# Editing a minibinder against a TfoX N-terminal domain-containing protein

The starting design is a helical minibinder of 75 residues, set against a TfoX N-terminal domain-containing protein from a Thermoplasmata archaeon. All structures and effects here are computed, not measured, and real binding may differ.

Target sequence: MKLYHEERMDPIREAFEADVLLMPDVFPRKMMGCPCYMAGNKMFATIEDDAIVITKLGEEDRETLMAEHDAGPFTHGTKVMSKWMKVPIEKEDDLDVILPFVVKSYEAAAKEYEAGR

Starting binder sequence: DEEVLEALIALVEELIGSVVDFSKEYRELMERRIRARFEQIEEYLRSGEYEKARRELEEFLRDFFEFIEEELEAQ

Modelled complex:
Amino acid sequence: MKLYHEERMDPIREAFEADVLLMPDVFPRKMMGCPCYMAGNKMFATIEDDAIVITKLGEEDRETLMAEHDAGPFTHGTKVMSKWMKVPIEKEDDLDVILPFVVKSYEAAAKEYEAGR
Amino acid sequence: DEEVLEALIALVEELIGSVVDFSKEYRELMERRIRARFEQIEEYLRSGEYEKARRELEEFLRDFFEFIEEELEAQ
Repeated sequence: MKLYHEERMDPIREAFEADVLLMPDVFPRKMMGCPCYMAGNKMFATIEDDAIVITKLGEEDRETLMAEHDAGPFTHGTKVMSKWMKVPIEKEDDLDVILPFVVKSYEAAAKEYEAGR
Repeated sequence: DEEVLEALIALVEELIGSVVDFSKEYRELMERRIRARFEQIEEYLRSGEYEKARRELEEFLRDFFEFIEEELEAQ
């Protein structure tokens, strides 16, 4: 099954991109039809199903997301990627609350990219 | 049939790995998304929905080559 649902998620994606693409050196890409957001070549977020997946958060921020925003670890079959947070998003207004966490993930990814140059 | 699906997924993953160097996490995400696409195709084949299986495969191939082209351009 294609894991990006255009009709449901395009309005959310557009609102997300309006804020995220303002940050320096952010590059949107598509991986098998799903949007991915890169700082250079380091991914910090992706859209899958009804959620934003945030991939480079520290433990404290992950705990806050899980406690306050119905986030959970990202799963792949029986494998759990405990450092990736899948945050359900029902509507565009939900994005404002999680944007600070997306920015933190971007900052970590940008730092990794600069370190690997 | 399930063995064939796993072989196709492994082949696609091997082709991607030979063309583009990815981090482990990015590769794992890619594998998840490819597997989801092939599992849907297999389901359509098992139910005799051959036209739907064909359309899903065509869409997969379009998305796959678009992805590879974008990754090659980023290098």

The binder's second helix lies across the target's strands. Binder Tyr26 and Leu29 rest on a nonpolar patch that includes target Met31 and Met43, while binder Arg33 bonds to target Thr46 and Glu48. The third helix covers the target's loop residue Met32 and forms salt bridges with its Lys2 and Arg29.

Each mutant is compared with the reference, the best design so far. Edits are always in the binder, and residues belong to the binder unless marked as the target's.

## Glutamate 25 to tryptophan, leucine 29 to tyrosine, aspartate 63 to isoleucine

Predicted binding is much weaker, and the mutant has no reliable pose. In the reference, Glu25 and Leu29 both touch target Trp84, so enlarging them together may crowd that surface. Ile63 also cannot keep the salt bridge to target Lys2.

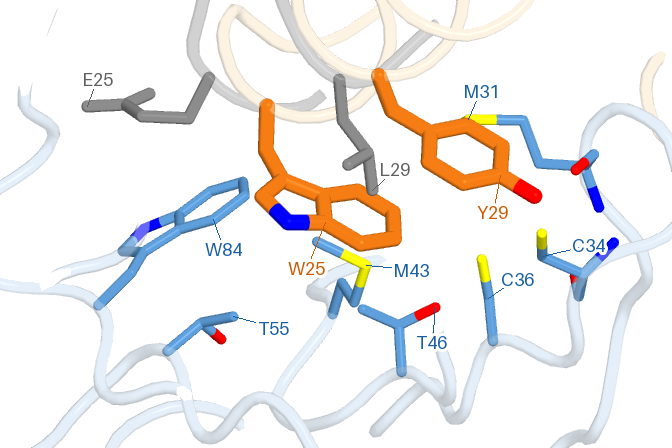
Leucine 29 to tyrosine and glutamate 25 to tryptophan, overlaid on the reference pose near target Met31, Met43 and Trp84, with old side chains gray, new ones orange and target residues blue. Only one of the repeated predictions is pictured each time, with dashes for its possible hydrogen bonds; some don't hold up in repeat predictions, and the text doesn't count them.

## Tyrosine 26 to phenylalanine, arginine 37 to glutamine, alanine 74 to asparagine

This mutant is predicted to bind more weakly, and its placement is uncertain. Tyr26 normally sits against target methionines, and Ala74 only grazes the target. The shorter Gln37 may miss arginine's hydrogen bond to the target's Met32 backbone, but the edits cannot be separated.

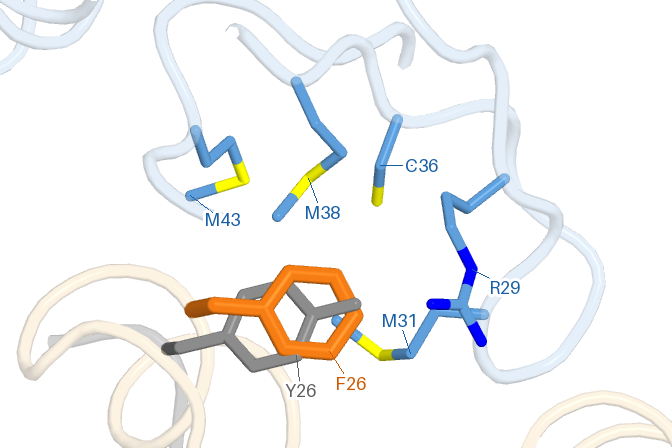
Tyrosine 26 to phenylalanine, beside target Met31, Met38 and Met43.

## Leucine 29 to phenylalanine, glutamine 40 to leucine

Predicted binding weakens sharply, leaving no trustworthy pose. Gln40 touches only target Met1, whereas Leu29 nestles among target Met31, Met43, Phe74 and Trp84. A second loss with a ring at 29 suggests limited room there.

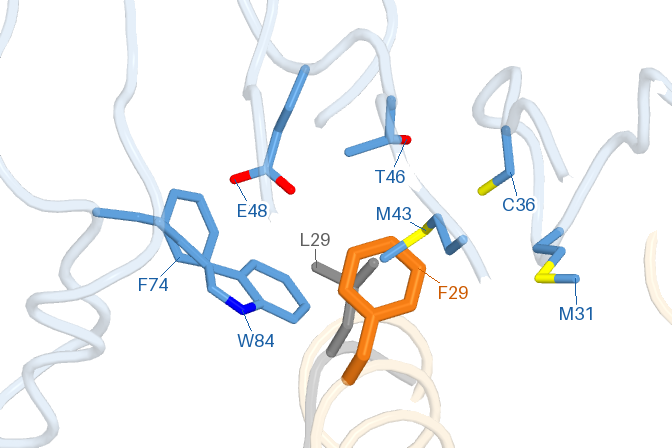
Leucine 29 to phenylalanine, among target Met31, Met43, Phe74 and Trp84.

## Lysine 24 to tryptophan, leucine 29 to isoleucine

Predicted binding is about the same, so neither edit is kept. Ile29 holds target Phe74 and Trp84 but leaves the methionines, while Glu25 gains a salt bridge to target Lys56. Position 24 makes no lasting contact either way. A leucine-sized side chain seems tolerable at 29.

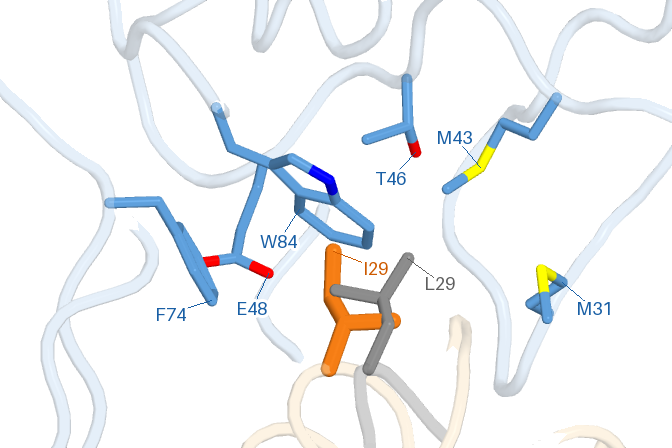
Leucine 29 to isoleucine, near target Phe74 and Trp84.

## Glutamate 28 to aspartate, arginine 33 to methionine, glutamate 71 to glutamine

The prediction is weaker binding, with no dependable pose. The original residues form salt bridges to target Lys79, Glu48 and Arg29, respectively. Shortening the first and neutralizing the others plausibly costs those pairings.

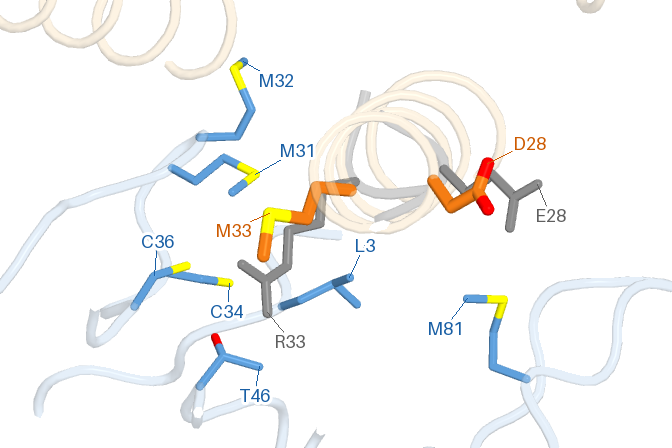
Arginine 33 to methionine and glutamate 28 to aspartate, with target Met32, Thr46 and Met81.

## Glutamate 28 to leucine, glutamine 40 to glutamate

Little changes in predicted binding, and the reference stays. Leu28 gives up the salt bridge to target Lys79 and just brushes target His76, while Glu40 still touches target Met1. That bridge appears dispensable.

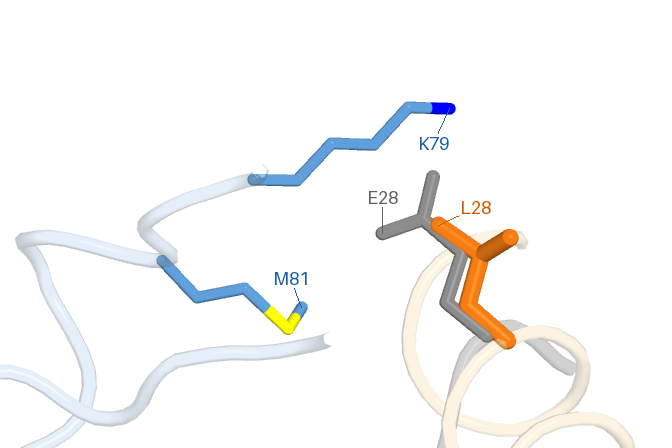
Glutamate 28 to leucine, near target Lys79 and Met81.

## Arginine 37 to tyrosine, aspartate 63 to leucine

Predicted binding is stronger, and this mutant becomes the reference. Arg37 touched target Lys2 and bonded to the target's Met32 backbone. Tyr37 instead bonds to the backbone of target Met1 and lies against its Met1, Leu3 and Met32. Leu63 loses the bridge to target Lys2 but stays on target Met32. Together they probably give that methionine a more suitable, less charged surrounding.

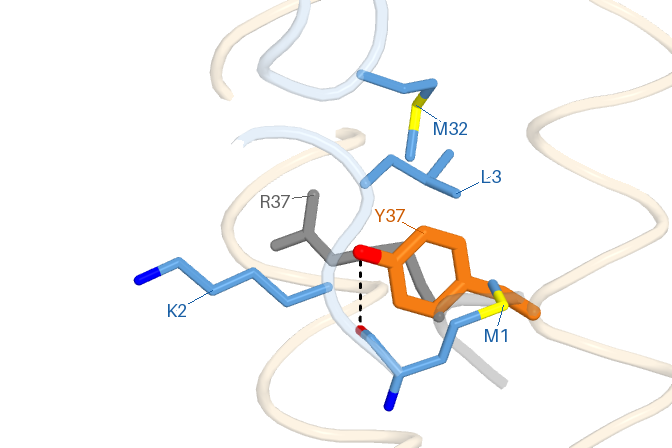
Arginine 37 to tyrosine, beside target Met1, Leu3 and Met32.

## Tyrosine 26 to tryptophan, arginine 33 to tyrosine, alanine 74 to leucine

Binding is predicted to be far weaker. Trp26 keeps the target methionines but loses target Arg29 and Cys36, while Leu74 settles against target Arg29. Tyr33 hydrogen-bonds to target Glu48 but lacks arginine's salt bridge and its bonds to target Thr46 and the Met31 and Ile47 backbone. That polar network may be the main loss.

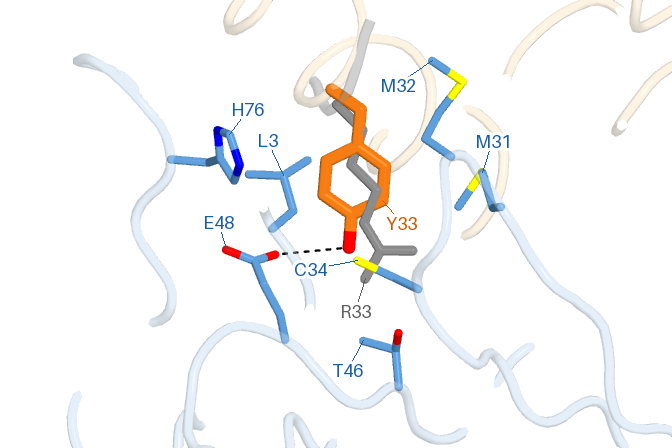
Arginine 33 to tyrosine, near target Met31, Thr46 and Glu48.

## Arginine 33 to tyrosine, glutamate 66 to alanine

Predicted binding falls steeply, and the pose is unresolved. Both edits remove charges that form salt bridges in the reference, to target Glu48 and Lys30 respectively, so either could contribute.

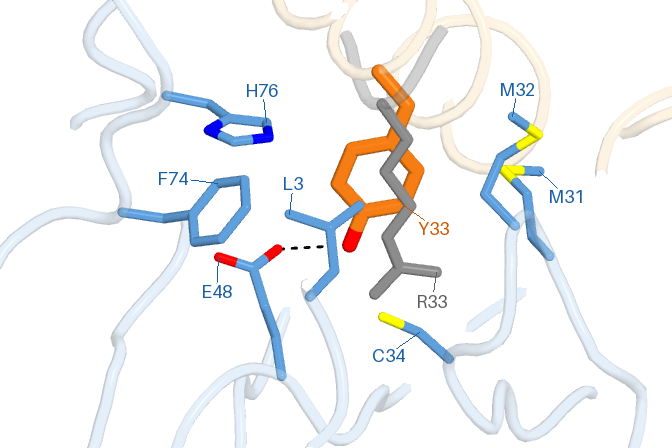
Arginine 33 to tyrosine, beside target Cys34, Glu48 and His76.

## Tyrosine 26 to tryptophan, arginine 33 to tyrosine

Much weaker binding is predicted, without a credible pose. Ala74 and Glu66 are intact here, so the loss does not require editing them. Tyr33, which cannot pair charges with target Glu48, is the recurring suspect.

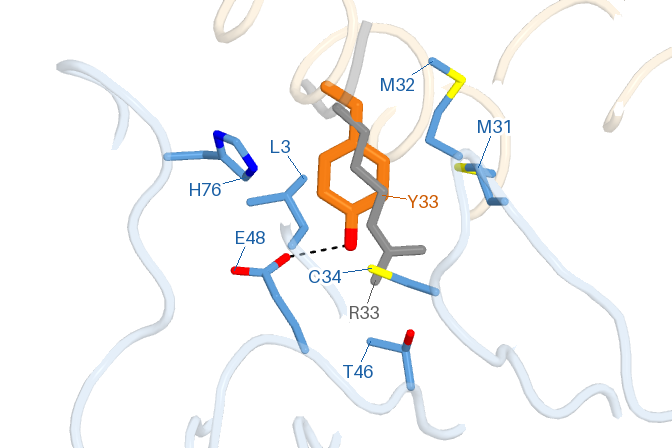
Arginine 33 to tyrosine, with target Met32, Thr46 and Glu48.

## Arginine 33 to asparagine, glutamate 56 to valine

Predicted binding weakens. Asn33 still touches target Leu3 and bonds to the target's Met31 backbone, but no longer reaches target Thr46 or Glu48. Val56 loses glutamate's hold on target Met1. Polarity without length or charge seems insufficient at 33, though both edits remove bonds.

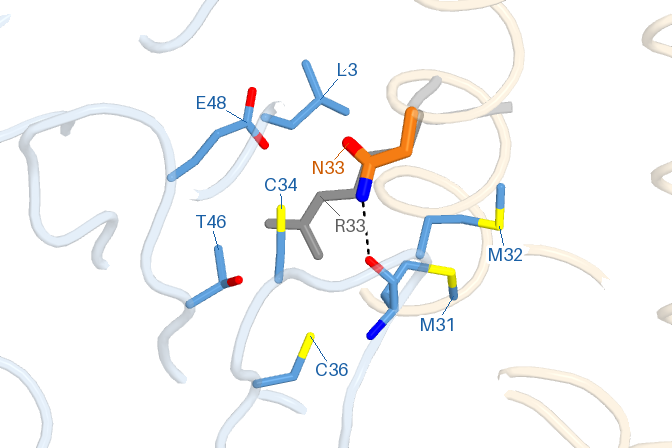
Arginine 33 to asparagine, near target Leu3, Met31 and Glu48.

## Glutamate 25 to lysine, glutamate 56 to aspartate

The mutant is expected to bind much more weakly and cannot be placed with confidence. Glu25 pairs with target Lys56, so reversing its charge probably brings repulsion, despite target Glu112 nearby. The shorter Asp56 might also disturb the contact with target Met1.

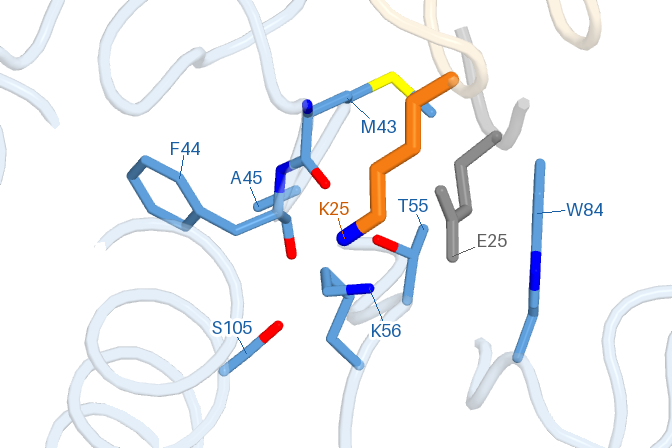
Glutamate 25 to lysine, overlaid on the reference pose near target Lys56 and Trp84.

## Serine 23 to aspartate, glutamate 25 to aspartate

Predicted binding strengthens, and both edits carry forward. Asp23, in the loop before the second helix, keeps serine's contacts with target Lys42 and the Met43 backbone and adds a salt bridge to target Lys56. It loses a backbone bond to target Asn41 and sits near the like charge of target Glu112. Asp25 keeps its own bridge to target Lys56, clears target Glu112 and gains a hydrogen bond to target Trp84. Paired acids appear to suit this lysine.

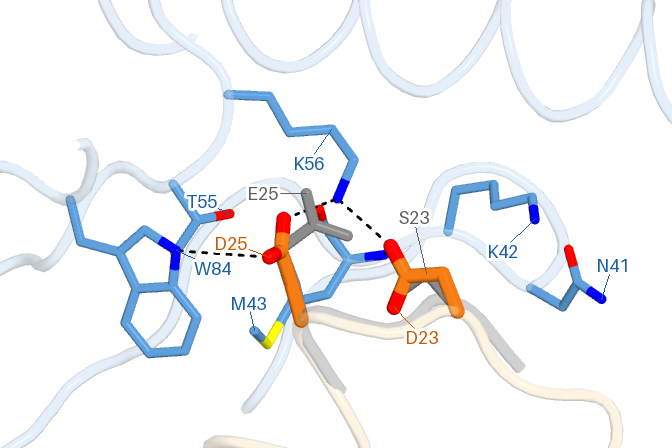
Serine 23 to aspartate and glutamate 25 to aspartate, around target Lys42, Lys56 and Trp84.

## Tyrosine 26 to tryptophan, arginine 32 to isoleucine, glutamate 39 to lysine

Stronger binding is predicted, making this the new reference. Trp26 covers the same target residues as tyrosine: Met31, Cys36, Met38 and Met43. Ile32 loses a backbone hydrogen bond to target His76 but adds nonpolar contact with target Phe74 and Met81. Position 39 stays off the interface. Better hydrophobic packing is a plausible cause, though no edit is isolated. Trp26 is evidently acceptable with Arg33 present.

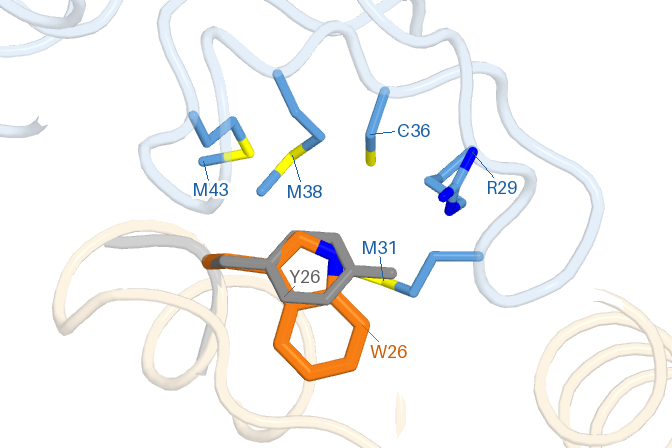
Tyrosine 26 to tryptophan, against target Met31, Cys36, Met38 and Met43.

## Arginine 33 to tyrosine, alanine 74 to leucine

Predicted binding is far weaker. Leu74, like alanine, hardly meets target Arg29. Tyr33 extends to target Phe74 and His76 but forfeits the salt bridge to target Glu48 and the bond to target Thr46. Broader packing apparently cannot replace them.

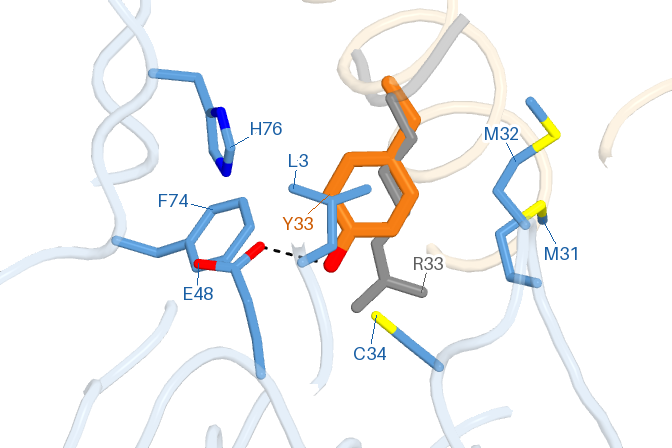
Arginine 33 to tyrosine, among target Glu48, Phe74 and His76.

## Arginine 33 to tyrosine, glutamate 56 to aspartate, glutamate 66 to alanine

A large weakening is predicted. Asp56 preserves the contacts with target Met1, but Ala66 releases target Lys30, and Tyr33 offers target Glu48 a hydrogen bond without a countercharge. Phe22 also loses its packing against the target.

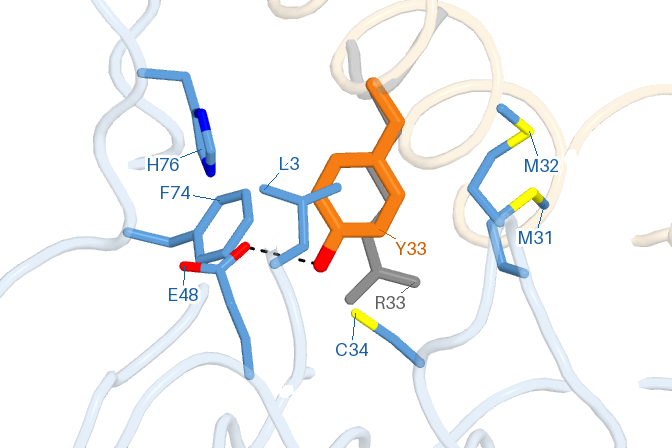
Arginine 33 to tyrosine, near target Met31, Cys34 and Glu48.

## Glutamate 28 to aspartate, glutamate 56 to aspartate

Binding comes out weaker in the prediction. The shortened acids keep their partners, target Trp84 and Met1, so their own contacts do not explain the result. Elsewhere, Phe64 leaves target Met32 and Glu66 loses its bridge to target Lys30.

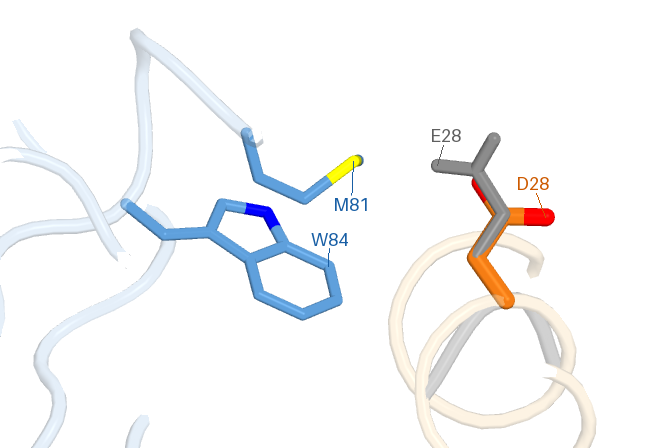
Glutamate 28 to aspartate, beside target Met81 and Trp84.

## Valine 12 to alanine, arginine 33 to tyrosine

Predicted binding is weaker. Position 12, in the first helix, has no stable target contact, although it could affect the fold. That leaves Tyr33, again missing the bridge to target Glu48 and the bond to target Thr46, as the likelier cause.

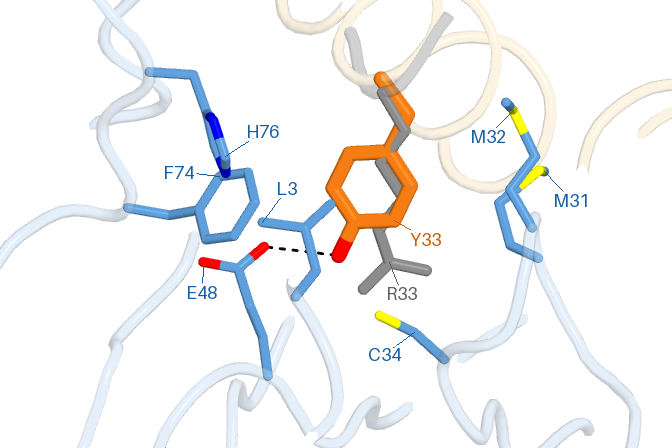
Arginine 33 to tyrosine, with target Met32, Glu48 and His76.

## The final design and what the target wants

The best design carries Asp23, Asp25, Trp26, Ile32, Tyr37, Lys39 and Leu63. It has a confidently modelled interface and much stronger predicted binding than the start.

Final binder sequence: DEEVLEALIALVEELIGSVVDFDKDWRELMEIRIRAYFKQIEEYLRSGEYEKARRELEEFLRLFFEFIEEELEAQ

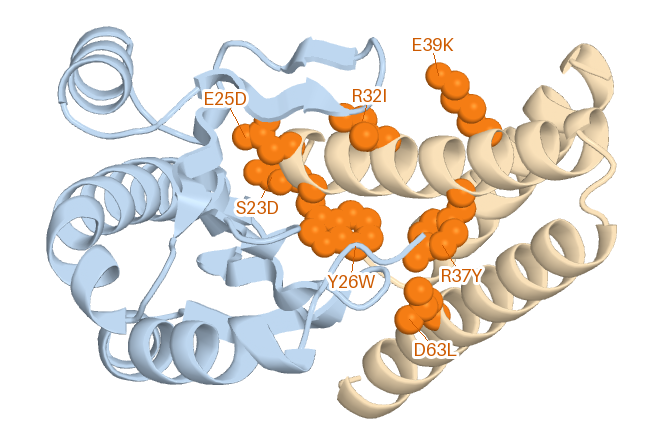
The final complex, with the target pale blue, the binder pale orange and side chains that differ from the start as orange spheres.

The predictions favor a hydrophobic face secured by well-placed charges. Arg33 has the most consistent support: it is long, positive and able to bond with target Thr46, Glu48 and the Met31 backbone. Every mutant replacing it fares worse, though always alongside other edits. Short acids at 23 and 25 suit target Lys56.

The favored face has an aromatic residue at 26 over the target's methionines, and aliphatic residues at 29 and 32 against target Phe74. Tyr37 and Leu63 join Phe60 and Phe64 around target Met32. At the edges, Glu56 holds target Met1, while Glu66 and Glu71 pair with target Lys30 and Arg29.

The predictions argue against replacing Arg33 and, more tentatively, against rings at 29, a positive or bulky residue at 25, and shortening Glu28 and Glu56 together.